Design review of a minibinder against UPF0102 protein C0V97_07250 from Asaia

Target sequence: MRGSAAHMAGKEAESHACALIAQHGFSIMARRCRTPLGEIDVVAASPTTLIFVEVKQRRSLTEAAFALAAAQQRRVLQAADYLIQTRPEWHREAVRIDLIMRDEWGKLEWREDILRAF

Starting binder, 91 residues: DRRVRRSIRRIARRLAARGFSPALIRALARELRRFARRARRRRDPRIRLYFYRIIYRILKRRAGDRYLRYFRLFLRYFRRFRRDNGFDYRR

This is the structural model for those sequences.
């Protein structure tokens, strides 16, 4: 349970992402939300939208297009499904899986709806 | 296919017993049939997320202030439906 320098940098990126999410009118529902099917970095909701957010630290934002490998995508989707079923009061008319990336300069990029099937 | 249709009729009866209107039940049954067709063609968890959004919108529009209670109840029946028909994507 003891953090390393990389672990502490990851916590800083997550805290920074949560602040940005809150600035955009979302309430943080959970951080590092563990489920039997995987972990979601941040779960947040506005009056209209439920988001499941993955947070990544990157050297540059040009890597963003490739954000999640197929196995990671499946795990995130399964965890989100679990949370919808176990916390249906979190559901909203729109549901998204988003990615927030932080580069080496501390700049955040927010990519909405990165796993949309339809 | 026959198993899916039987499961949907069972859900429809349970929803009726819980006070869902016939029109609402027909709409939900239609979406269950659409889900089953899509899920049979491929194992993609995004199909479930899309389905939840549709069901939520139907209930919010048609179930009045009871929509969250109805959503919670429907999701319980849907979980059994998926298990009984092999649409569960867990290991």
């Amino acid at each position: 349970m003891r953090g390393s320098a990389a672990h502490m940098a990851g916590k800083e990126a997550e805290s920074h992402a949560c602040a940005l999410i809150a600035q955009h009118g979302f309430s943080i529902m959970a951080r590092r939300c563990r489920t039997p099917l995987g972990e979601i970095d941040v779960v947040a909701a506005s009056p209209t939208t439920l988001i499941f957010v993955e947070v990544k630290q990157r050297r540059s934002l040009t890597e963003a297009a490739f954000a999640l490998a197929a196995a990671q995508q499946r795990r995130v989707l399964q965890a989100a499904d679990y949370l919808i079923q176990t916390r249906p009061e979190w559901h909203r008319e729109a549901v998204r899986i988003d990615l927030i990336m932080r580069d080496e300069w501390g700049k955040l990029e927010w990519r909405e709806d990165i796993l949309r099937a339809f | 296919d026959r198993r899916v249709r039987r499961s949907i009729r069972r859900i429809a009866r349970r929803l009726a017993a819980r006070g869902f209107s016939p029109a609402l039940i027909r709409a939900l049954a239609r979406e269950l049939r659409r889900f089953a067709r899509r899920a049979r063609r491929r194992r993609d968890p995004r199909i479930r997320l899309y389905f939840y959004r549709i069901i939520y919108r139907i209930l919010k529009r048609r179930a009045g202030d009871r929509y969250l209670r109805y959503f919670r109840l429907f999701l319980r029946y849907f979980r059994r439906f998926r298990r009984d028909n092999g649409f569960d994507y867990r290991r």

The site ran from a helical stretch of the target (L77 to E89), through a loop (H91 to E93), to a strand at V95, and also took in loop residues A117 and F118. Binder helix 3 covered most of it, while helix 4 met target Q85, P88 and E89. All structures here were computed, and every outcome was derived from them rather than measured. Each mutant was built on the best design so far, called the reference, and compared with it.

1. R46->E and Y56->F changed helix 3. R46 had rested on target L77 and A117, while Y56 lay along target H91, R92 and E93 and hydrogen-bonded to the H91 backbone. Predicted affinity was much lower, and the binder could not be placed reliably. The charge reversal, the missing hydroxyl or both may have been responsible.

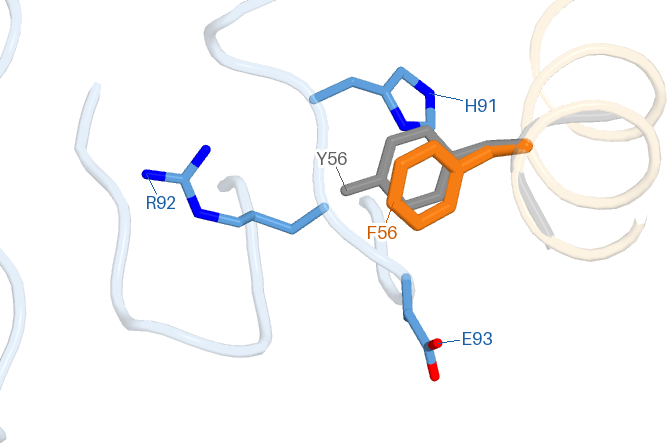
Y56->F laid onto the earlier pose, with the old side chain gray, the new one orange, and target H91, R92 and E93 blue. Here and below, any dashes link polar atoms that lie close in one sampled model; the text counts only contacts that most of the models share.

2. K60->G removed a helix 3 side chain that only grazed target E93. Predicted affinity fell sharply, leaving no dependable model of the complex. Glycine may have loosened the helix, or the lysine's charge may have mattered near E93.

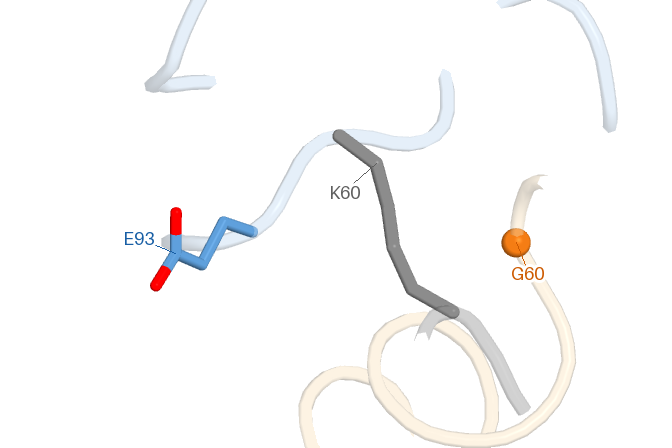
K60->G beside target E93.

3. R53->F replaced a helix 3 arginine that hydrogen-bonded to the backbone of target V95. The mutant had far lower predicted affinity and an uncertain position on the target. Phenylalanine's ring has no comparable donor, so this strand probably needed a polar partner.

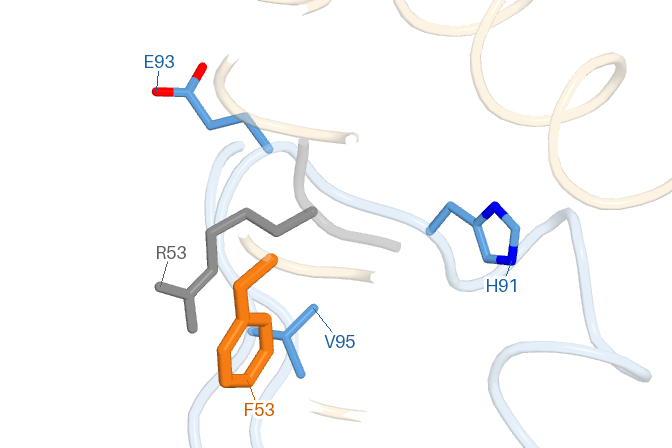
R53->F with target H91, E93 and V95.

4. L68->R and F71->H altered helix 4, where L68 had touched target E89 and F71 had covered target P88 and H91. Predicted affinity dropped steeply, and no convincing bound arrangement emerged. Making both side chains more polar plausibly spoiled the packing, though their effects were not separated.

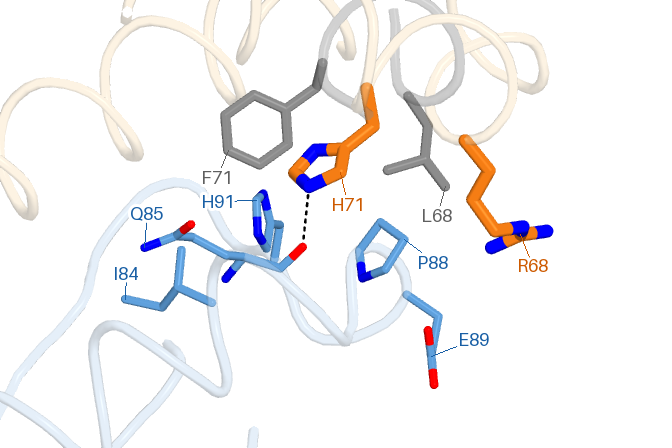
L68->R and F71->H near target P88, E89 and H91.

5. R42->L changed a loop residue that brushed target F118, and Y52->N a helix 3 residue that sat against target D81 and I84 and hydrogen-bonded to D81. Predicted affinity was much lower. L42 made no lasting contact. N52 kept the bond and the I84 contact but stopped packing against D81, and binder R82 lost its hydrogen bond to target Q85. The ring's bulk may have mattered, although the loop substitution could have contributed.

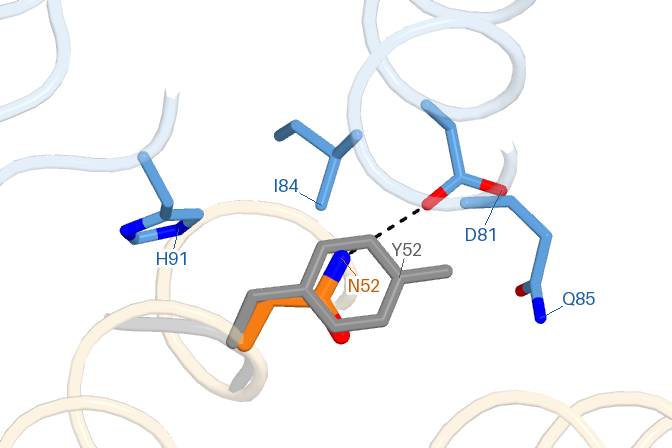
Y52->N among target D81, I84, Q85 and H91.

6. I8->T in helix 1, outside the interface, came with R90->G in the terminal loop, where the arginine had leaned on target L37. Predicted affinity was higher, and both substitutions entered the reference. T8 stayed out of contact, the G90 backbone hydrogen-bonded to target Q78, and binder I47 left target F118. Glycine's flexibility may have let the tail reach Q78, but T8 could also have helped.

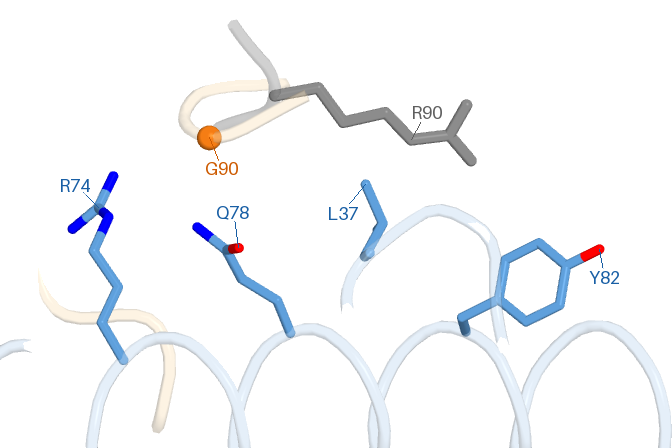
R90->G with target L37, R74, Q78 and Y82.

7. K60->I put a branched hydrocarbon where the lysine lightly touched target E93. The result was far lower predicted affinity. I60 still skimmed E93, but binder R57 lost its hydrogen bond to the E93 backbone, while binder Y89 gained contacts with target Q78 and D81. Since glycine had also fared badly, positive charge near E93 probably helped.

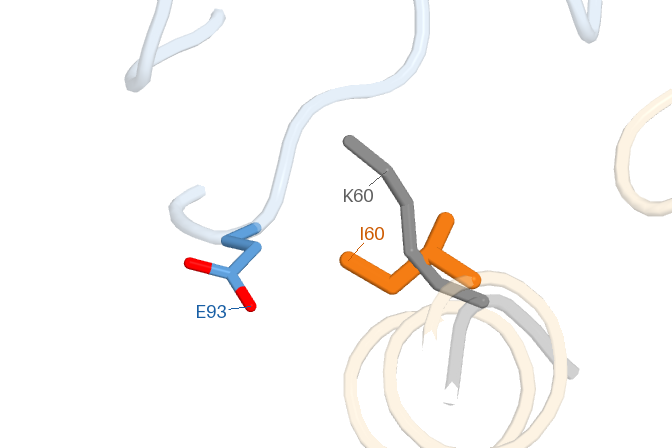
K60->I beside target E93.

8. Y50->W enlarged a helix 3 ring that met target F118, and Y56->H shrank the one bonded to the target H91 backbone. Predicted affinity fell a long way. W50 had no persistent contact. H56 still lay along the loop but lacked the bond, and binder R57 lost its bond to target E93. Either substitution could have unsettled helix 3.

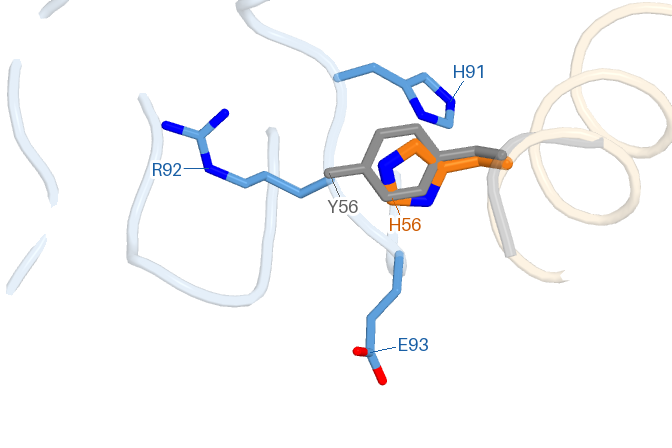
Y56->H against target H91, R92 and E93.

9. R61->N changed a helix 3 residue with no consistent target contact. Predicted affinity was much lower. N61 made none either, so the contacts did not explain the result. Reduced positive charge or asparagine's poor fit in helices were possible causes.

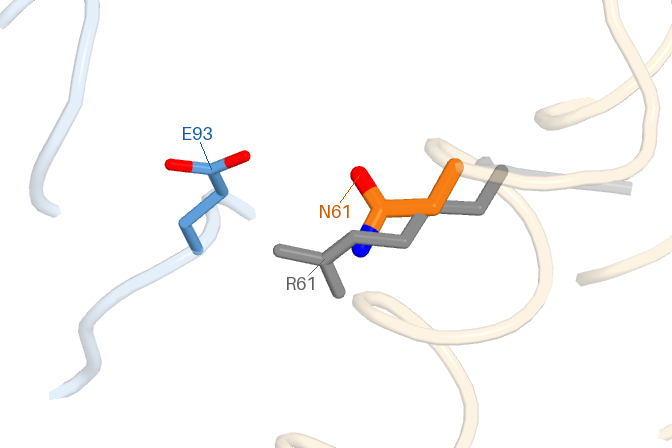
R61->N shown with target E93.

10. R48->L replaced the helix 3 arginine salt-bridged to target D81, and L68->I reshaped a side chain resting on target P88 and E89. The pair lowered predicted affinity. L48 hardly reached D81, and I68 retained only E89. Binder L49 gained target V95 and I97, and binder L75 gained target I84, but binder R82 lost its bond to target Q85. Poorer packing at P88 was one possible cause, though neither substitution was tested alone.

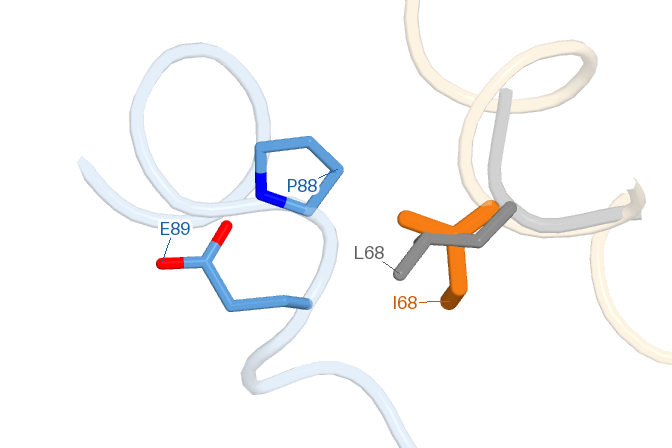
L68->I next to target P88 and E89.

11. Y56->F removed the hydroxyl bonded to target H91, and G90->R restored arginine where the binder backbone had bonded to target Q78. Predicted affinity came out lower. F56 kept its packing and R90 just grazed Q78, but both bonds disappeared, and either loss may have been costly. Binder K60 also settled against target E93, while binder L68 left target P88.

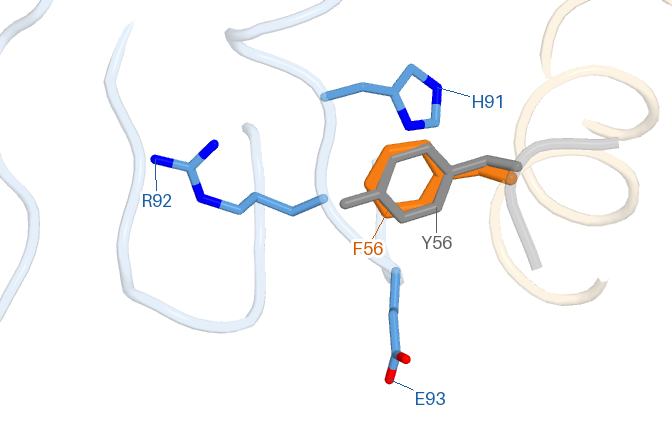
Y56->F with target H91, R92 and E93.

12. P45->L and R53->Q both lay in helix 3. In the reference, P45 touched target L77, and R53 rested on target H91 and V95 without its original hydrogen bond. Predicted affinity rose, making this mutant the reference. L45 reached target Q78 as well as L77, Q53 packed against target A94 and V95 and bonded to the V95 backbone, and binder R57 added packing against target E93. Leucine's larger surface, glutamine's shorter polar side chain or both may have fitted better.

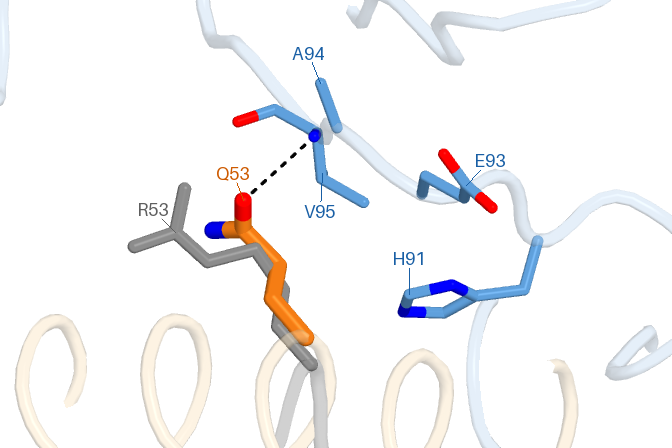
R53->Q among target H91, E93, A94 and V95.

13. R42->F changed the loop arginine, by then in faint contact with target A117, and Y56->F again removed the hydroxyl bonded to target H91. The mutant had lower predicted affinity. F42 found no stable partner, and F56 packed without the bond. Every mutant lacking Y56 had lost ground, which suggested that its hydroxyl mattered, although each carried a second substitution.

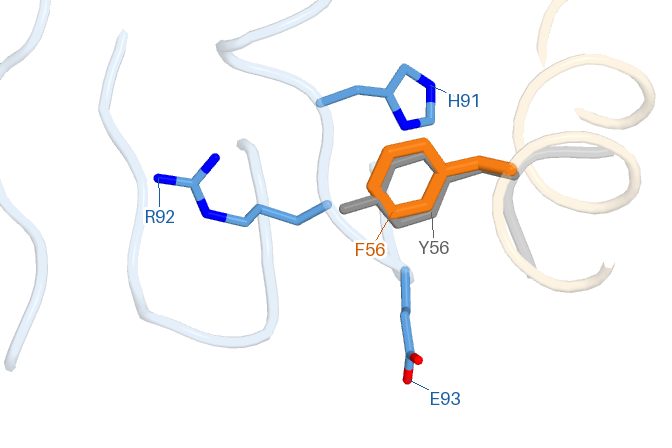
Y56->F alongside target H91, R92 and E93.

14. R48->E reversed the charge paired with target D81, and Q53->R replaced the glutamine bonded to target V95. Predicted affinity was essentially unchanged, so the reference stood. E48 scarcely met D81, and R53 lay against target E93 instead. Contacts shifted around the target helix: D81 gained binder L45 and lost L49, while Q85 gained binder Y52 and L75 and lost R82. The gains may have offset the losses.

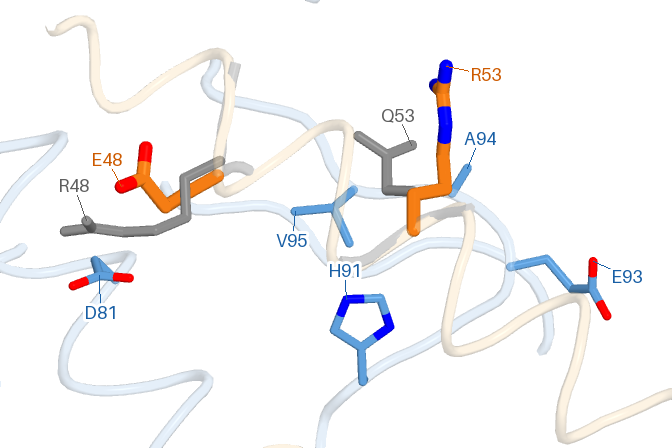
R48->E and Q53->R with target D81, E93, A94 and V95.

15. R48->V alone exchanged the arginine salt-bridged to target D81 for a small nonpolar residue. Predicted affinity was higher, and the substitution was kept. V48 made little contact with D81, and binder R82 lost its bond to target Q85. However, binder R38 met target F118, and binder R42 and R46 bonded to the backbones of target A117 and R116, respectively. The smaller side chain may have let the binder settle toward that loop.

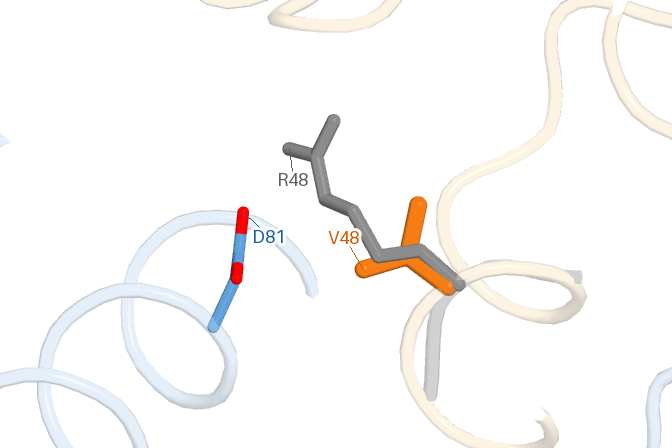
R48->V beside target D81.

16. Y50->W enlarged the ring on target F118, and R72->F replaced a helix 4 arginine that touched target P88 and formed a salt bridge with E89. Predicted affinity stayed about level, and neither substitution was carried forward. W50 held F118, and F72 held P88 without the bridge. Packing may have sufficed at both positions. This tolerance of W50 pointed toward Y56->H as the problem in mutant 8, though the backgrounds differed.

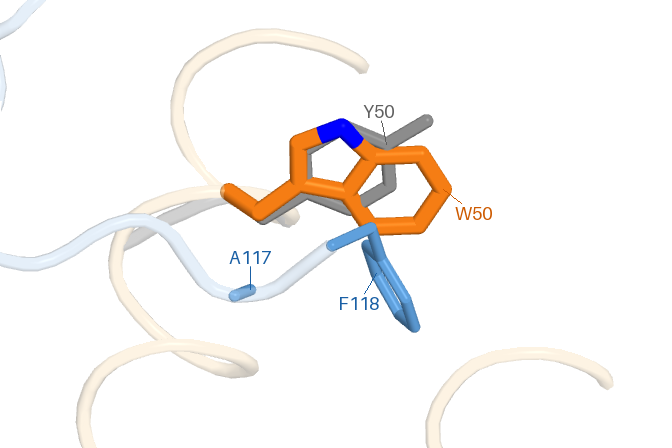
Y50->W near target A117 and F118.

The best design was mutant 15, which carried I8->T, P45->L, R48->V, R53->Q and R90->G. Its predicted affinity was much higher than the starting binder's, and its interface was modelled with confidence.

Final sequence: DRRVRRSTRRIARRLAARGFSPALIRALARELRRFARRARRRRDLRIVLYFYQIIYRILKRRAGDRYLRYFRLFLRYFRRFRRDNGFDYGR

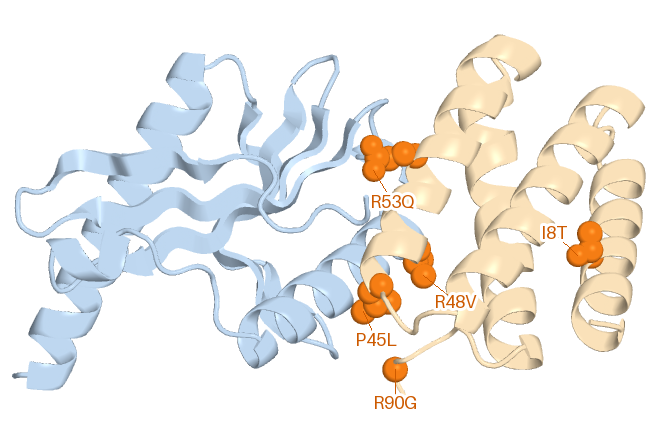
The final complex, with the target pale blue, the binder pale orange, and side chains changed from the start as orange spheres.

Overall, the predictions favored a binder whose helix 3 combined packing with hydrogen bonds to the target backbone: Y56 to H91, Q53 to V95, R57 to E93 and R46 to R116. Against the target's helical stretch, they favored leucine at binder positions 45 and 68, tyrosine at 52 and phenylalanine at 71, with glycine at 90 in the tail. Most of these preferences rested on paired substitutions, and R57 was never varied. Single substitutions gave firmer evidence: valine at 48 was preferred to the salt-bridging arginine, and K60 and R61 were worth keeping despite little or no contact. The predictions argued against phenylalanine at 53 and, less directly, against an acid at 46, small polar replacements for the rings at 52 and 71, and removal of the Y56 hydroxyl.